Fitting a minibinder to an antibiotic biosynthesis monooxygenase

How does a small helical protein grip a surface that is part strand and part helix? This site, on an antibiotic biosynthesis monooxygenase from Pseudonocardiaceae, presented exposed backbone groups, nonpolar side chains and charges of both signs, all close together.

The target sequence was: MAVRMTLTMQVGTTDADEFITRCRPAADYAATVEGCLGQAITARDLADGVTEFVITSDWTDRESFHRFETSEEQDRVTAPLAALRRSARMELAEIGAQQ

The 94-residue starting binder was: MSEEEKELLREFAQIMLNIIENPEEIKKLSEEEPEKFKELIEKLEELANKLKNPSEQQFFVNRLKNSPIEEALDFIKKKLSREEYRKNVIEPAQ

Predicted starting complex, target first:
Amino acid sequence: MAVRMTLTMQVGTTDADEFITRCRPAADYAATVEGCLGQAITARDLADGVTEFVITSDWTDRESFHRFETSEEQDRVTAPLAALRRSARMELAEIGAQQ
Amino acid sequence: MSEEEKELLREFAQIMLNIIENPEEIKKLSEEEPEKFKELIEKLEELANKLKNPSEQQFFVNRLKNSPIEEALDFIKKKLSREEYRKNVIEPAQ
Repeated sequence: MAVRMTLTMQVGTTDADEFITRCRPAADYAATVEGCLGQAITARDLADGVTEFVITSDWTDRESFHRFETSEEQDRVTAPLAALRRSARMELAEIGAQQ
Repeated sequence: MSEEEKELLREFAQIMLNIIENPEEIKKLSEEEPEKFKELIEKLEELANKLKNPSEQQFFVNRLKNSPIEEALDFIKKKLSREEYRKNVIEPAQ
């Protein structure tokens, strides 16, 4: 069963350009991984100088996402994001049967 | 980092280490006493949300809430087995 990861992160708006720049290597890595069906990133400004980023990625199954999420390369390419984000929320949902 | 925040991180880390050191007990808890398992997760979430920069701790909480227990335990074990990651999440800076 295909799955969709949705990752919602908040950063200071003054960090938003740097944050998306640091996301590029992580997005590039995810695109090379067997089982990745696609990904998207959106951003919107909230109140009080906060920008919200939402990353979605679709995977052929839970196991392919799990291997990706626990890989050393994922840890390496995403480590620079931690310095800028103030919060993170990750959700994983089965897709494909809903249509 | 304040002394109060250091204590929050130590408490979070202690619970997480107990989870990875006792995976059969945690799996049994999640299956046989789901309300107590939920209380454990809520405690972790409470601690994480009190931190100034909670995002790393929130990832662990999200996986425990949103994944089958075996996947969540494997995620935690693999992440904490990496020295760099463990130092950032379990062994806060002095």

Every structure and outcome here was predicted by a model, with no experimental test. Each design was made from the working design, the best one up to that point.

The first design combined E71D and F75H. In the binder's fifth helix, Glu71 formed a salt bridge with target Arg62, and Phe75 lay against target Glu69 and Thr70. Predicted binding after these changes was greatly reduced. No reliable bound arrangement emerged, and the shorter acid could not be judged apart from the more polar ring.

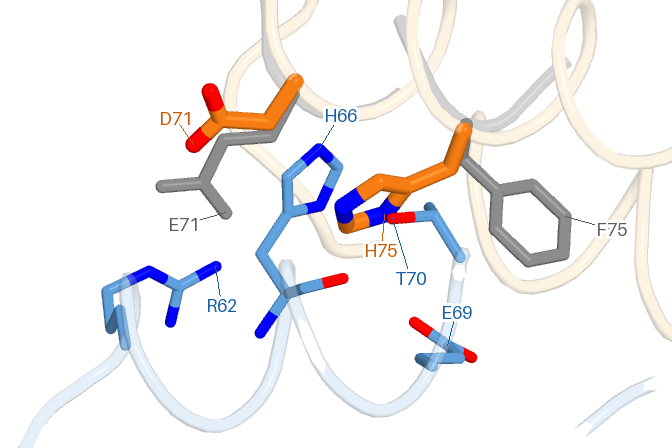
E71D and F75H overlaid on the earlier pose, with old side chains gray, new ones orange, and target Arg62, His66, Glu69 and Thr70 blue. Each close-up shows one of several predicted models, with close polar atoms joined by dashes; the description keeps to bonds found in a majority of the models.

S67V changed a binder loop serine that grazed target Arg62. The working design was about matched in predicted binding, and stayed. Valine only brushed target Arg62 and Leu92, perhaps too lightly to matter, although binder Glu56 gained contact with target Ala82.

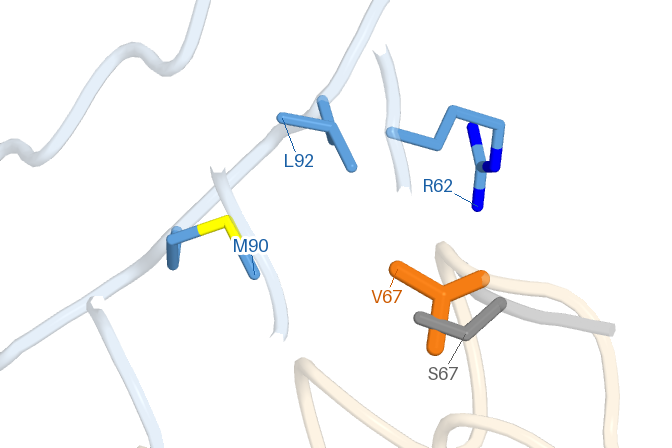
S67V beside target Arg62, Met90 and Leu92.

R63T replaced an arginine in the binder's fourth helix that paired with target Glu69 and leaned on target Met90. For modelled binding, this was highly detrimental. The binder's placement became uncertain, plausibly because threonine offered neither the reach nor the charge.

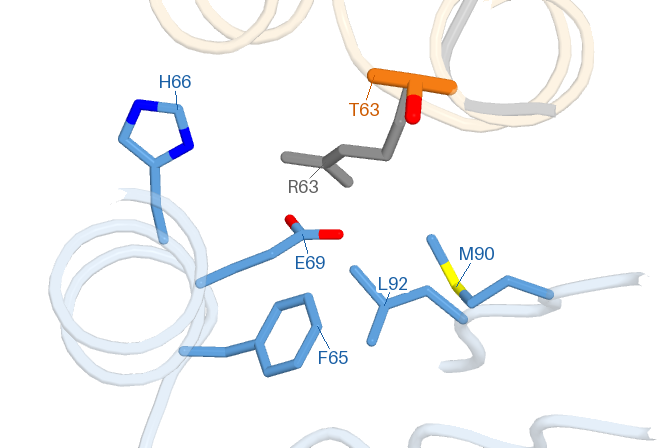
R63T overlaid on the earlier pose, near target Glu69 and Met90.

R63M put a long, neutral side chain in place of the same arginine. Carrying it, the binder was predicted to bind far worse than the working design. It found no convincing placement, suggesting that nonpolar length could not replace the salt bridge.

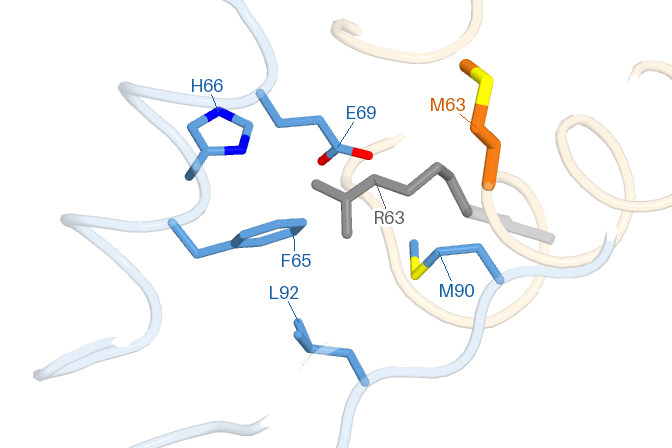
R63M overlaid on the earlier pose, near target His66, Glu69 and Met90.

R63E reversed that arginine's charge. The model suggested much lower affinity and offered no dependable complex. An acid facing target Glu69 would probably be repelled.

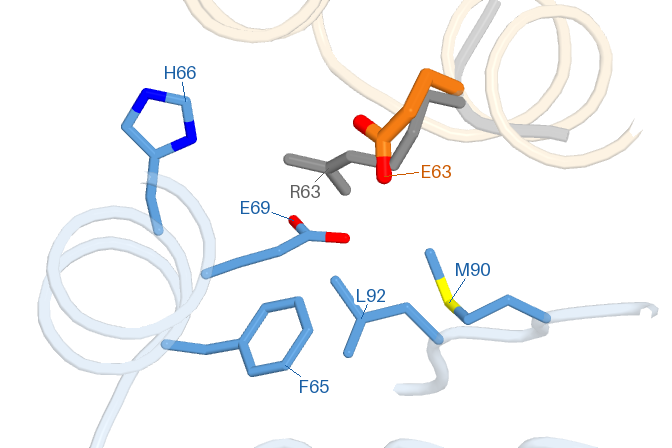
R63E overlaid on the earlier pose, near target Phe65, Glu69 and Met90.

F75L exchanged the binder ring resting on target Glu69 and Thr70 for a branched hydrocarbon. Predicted binding was reduced. The bound geometry was uncertain, but the flat ring may have fitted this helix better than leucine could.

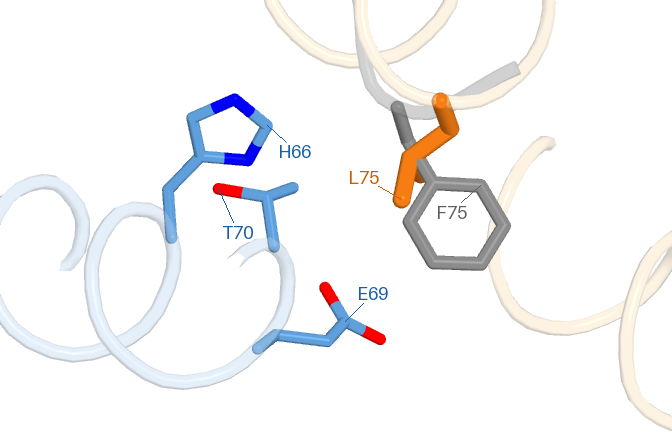
F75L beside target His66, Glu69 and Thr70.

F59K and K79Y came together. Binder Phe59 touched target Leu7, Arg85 and Ala88, while binder Lys79 paired with target Asp75 and hydrogen-bonded to the backbone of target Glu69. The working design remained by far the better predicted binder. The variant could not be placed reliably; charging a nonpolar contact or removing a salt bridge could each have been responsible.

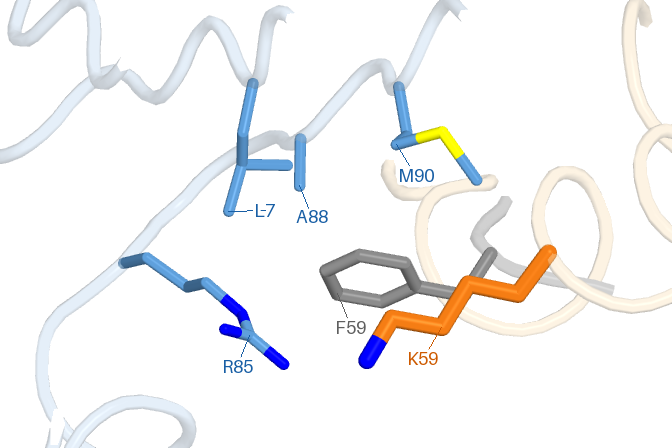
F59K beside target Leu7, Arg85, Ala88 and Met90.

F59D and F75D turned both those binder phenylalanines, one facing the target's strands and one its helix, into acids. For computed binding, the pair was strongly detrimental. No trustworthy complex appeared, probably reflecting lost nonpolar surface and the cost of burying charge.

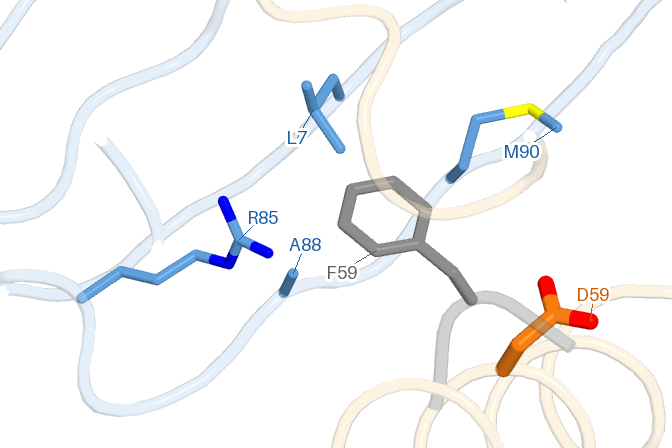
F59D beside target Leu7, Arg85, Ala88 and Met90.

Next, Q58A accompanied R63E. Binder Gln58 hydrogen-bonded to the backbone of target Ala88, and binder Arg63 paired with target Glu69. With both changes, the binder was expected to bind far worse. Its position was unresolved, and since R63E alone had done likewise, this said little about Gln58.

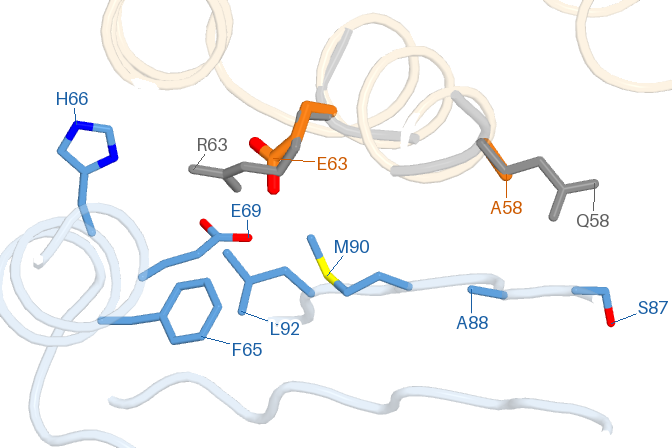
Q58A and R63E overlaid on the earlier pose, near target Glu69, Ala88 and Met90.

R82E altered a binder loop arginine that paired with target Asp75, touched target Glu72 and hydrogen-bonded to the backbone of target Thr70. The model put affinity much lower. It settled on no clear arrangement, consistent with repulsion between glutamate and this acidic patch.

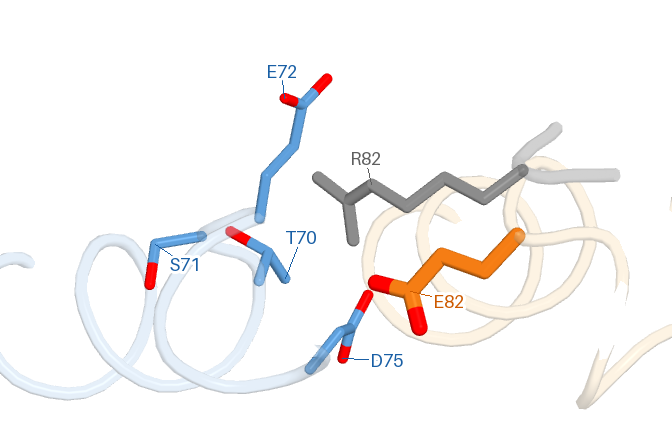
R82E overlaid on the earlier pose, near target Thr70, Glu72 and Asp75.

S55A and N62S trimmed two side chains in the binder's fourth helix. Ser55 touched target Arg85 and Ser87; Asn62 touched target Arg89 and hydrogen-bonded to the backbone of target Met90. Predicted binding improved greatly, and this became the working design. Both positions kept those contacts, with Ala55 also reaching target Arg86 and Ser62 resting against Met90. Binder Phe59 traded target Arg85 for Met90 and gained a backbone-to-backbone hydrogen bond with target Ala88. Smaller residues perhaps let the helix sit closer, though neither change could be credited alone.

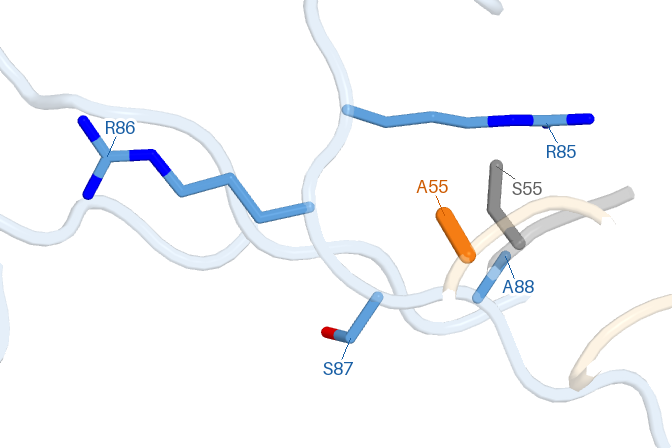
S55A beside target Arg85, Arg86 and Ser87.

F75Y added a hydroxyl to the binder ring lying on target Glu69 and Thr70. The working design remained the better predicted binder. Tyrosine kept both contacts, but the backbone bond between binder Phe59 and target Ala88 disappeared, hinting that the hydroxyl shifted the binder's seating.

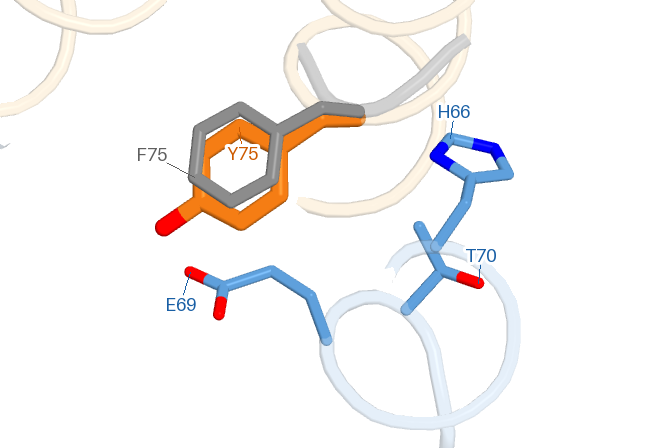
F75Y beside target His66, Glu69 and Thr70.

Y85I, in the binder's sixth helix, replaced a tyrosine that touched target Asp75 and hydrogen-bonded to its backbone and to target Thr78. For predicted binding this was beneficial, and it was carried forward. Isoleucine still touched Asp75 but made neither hydrogen bond. Those bonds may have been worth little in competition with water, though the contacts did not explain the gain.

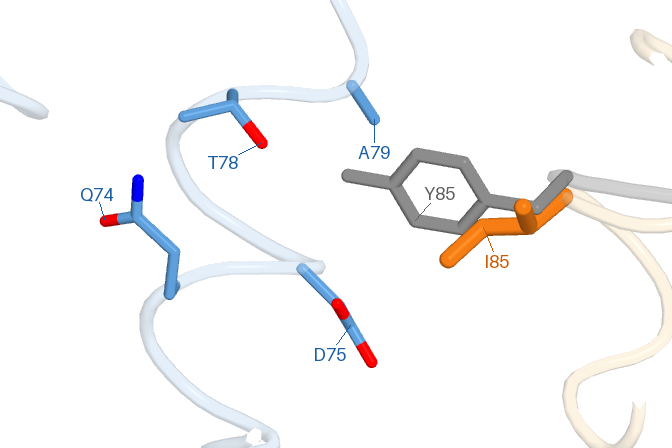
Y85I beside target Gln74, Asp75 and Thr78.

N66S shortened an asparagine in the binder's fourth helix that touched target Glu91 and hydrogen-bonded to the backbone of target Met90. Carrying it, the binder was predicted to bind better, and became the working design. Serine kept only the Glu91 contact, and binder Arg82 lost a salt bridge to target Glu72. A smaller residue possibly fitted the strand more easily, but no new contact showed this.

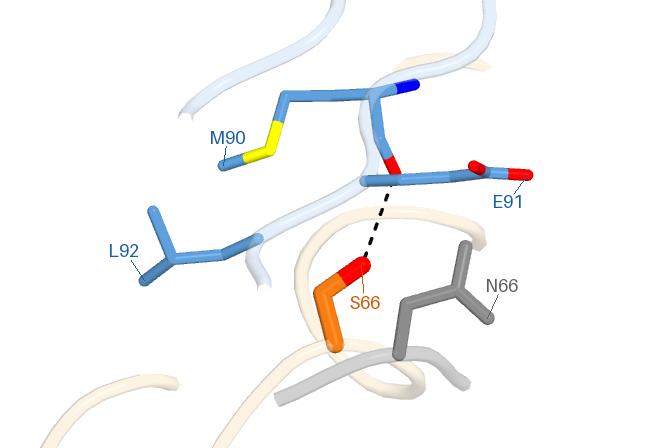
N66S beside target Met90, Glu91 and Leu92.

S67M lengthened the binder loop serine, which now skimmed target Arg62 and Leu92. The model suggested far lower affinity. Methionine only grazed target Arg62 and Glu69. Binder Glu71 gained contact with target His66, but binder Ala55 lost target Arg85, and binder Gln58 lost target Ser87 and Ala88. Unlike valine, this longer chain may have tilted the binder off the strand.

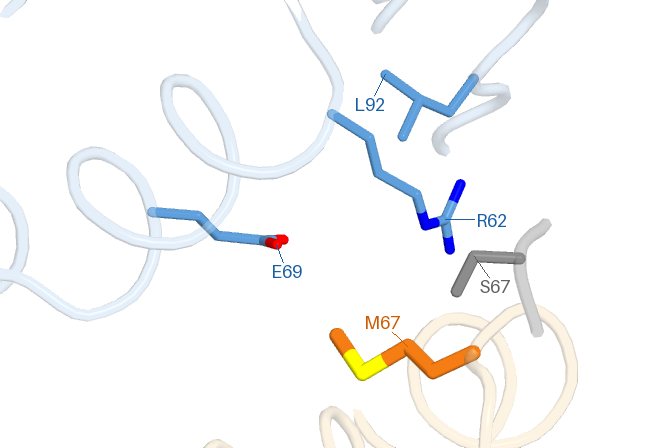
S67M beside target Arg62, Glu69 and Leu92.

K79R kept the charge of the binder lysine that paired with target Asp75 and bonded to the backbone of target Glu69. Binding after the change was predicted to fall. Arginine made the same contacts, which left the decline unexplained.

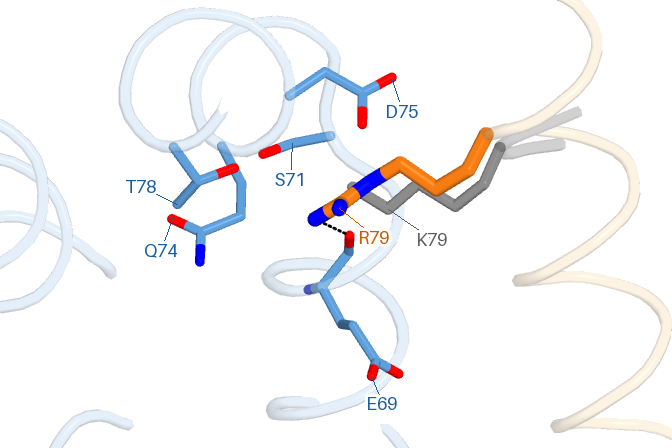
K79R beside target Glu69, Gln74 and Asp75.

P34K replaced a proline in the binder's third helix that had no consistent contact with the target. The working design was much the better binder in the model. Lysine made no lasting contact either. Binder Arg63 and Ser66 gained hydrogen bonds to target His66 and Arg62, respectively, while binder Gln58, Phe75 and Ile85 lost contact with target Ser87, Thr70 and Asp75. The proline may have helped set the angles between the binder's helices.

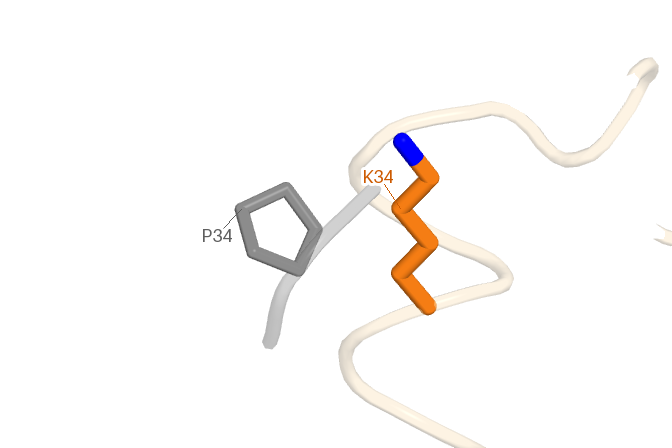
P34K, with the old binder overlaid on the new pose and no target residue near enough to draw.

S62I enlarged the binder serine that touched target Arg89 and Met90 and hydrogen-bonded to the latter's backbone. For predicted binding, it was severely detrimental. Isoleucine touched both but lost the bond. Binder Phe59 gave up its backbone bond to target Ala88 and swapped target Met90 for Arg85, while binder Gln58 lost target Ser87. New hydrogen bonds from binder Ala55 to target Arg86 and binder Arg82 to target Thr70 did not compensate. Unlike serine or asparagine, isoleucine had no polar group to offer the strand, and its bulk probably displaced the helix.

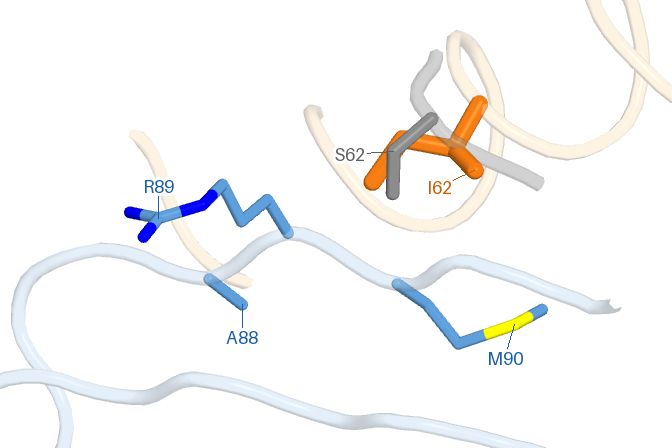
S62I beside target Ala88, Arg89 and Met90.

The best design overall carried S55A, N62S, N66S and Y85I, and was predicted to bind far better than the start.

Its sequence was: MSEEEKELLREFAQIMLNIIENPEEIKKLSEEEPEKFKELIEKLEELANKLKNPAEQQFFVSRLKSSPIEEALDFIKKKLSREEIRKNVIEPAQ

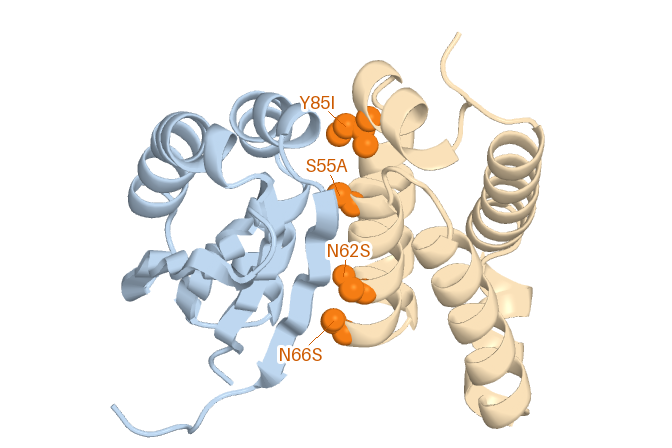
The final complex, with the target pale blue, the binder pale orange, and S55A, N62S, N66S and Y85I as orange spheres.

So what did this target want? Along its strand, the predictions favored a binder helix with small side chains: Ala55 and a hydrogen-bonding Ser62, introduced together, and Ser66. Among them sat binder Phe59, against target Leu7, Ala88 and Met90, though it was never changed alone. Along the target's acidic helical face, they favored positive binder residues, with Arg63 meeting target Glu69, and Lys79 and Arg82 meeting target Asp75. Phenylalanine suited binder position 75 better than leucine or tyrosine, and isoleucine suited position 85 better than tyrosine.

The predictions argued against acids facing that patch, neutral replacements for binder Arg63, a bulky nonpolar residue at binder position 62, methionine at 67 and arginine at 79. They also favored keeping binder Pro34, even though it lay away from the interface.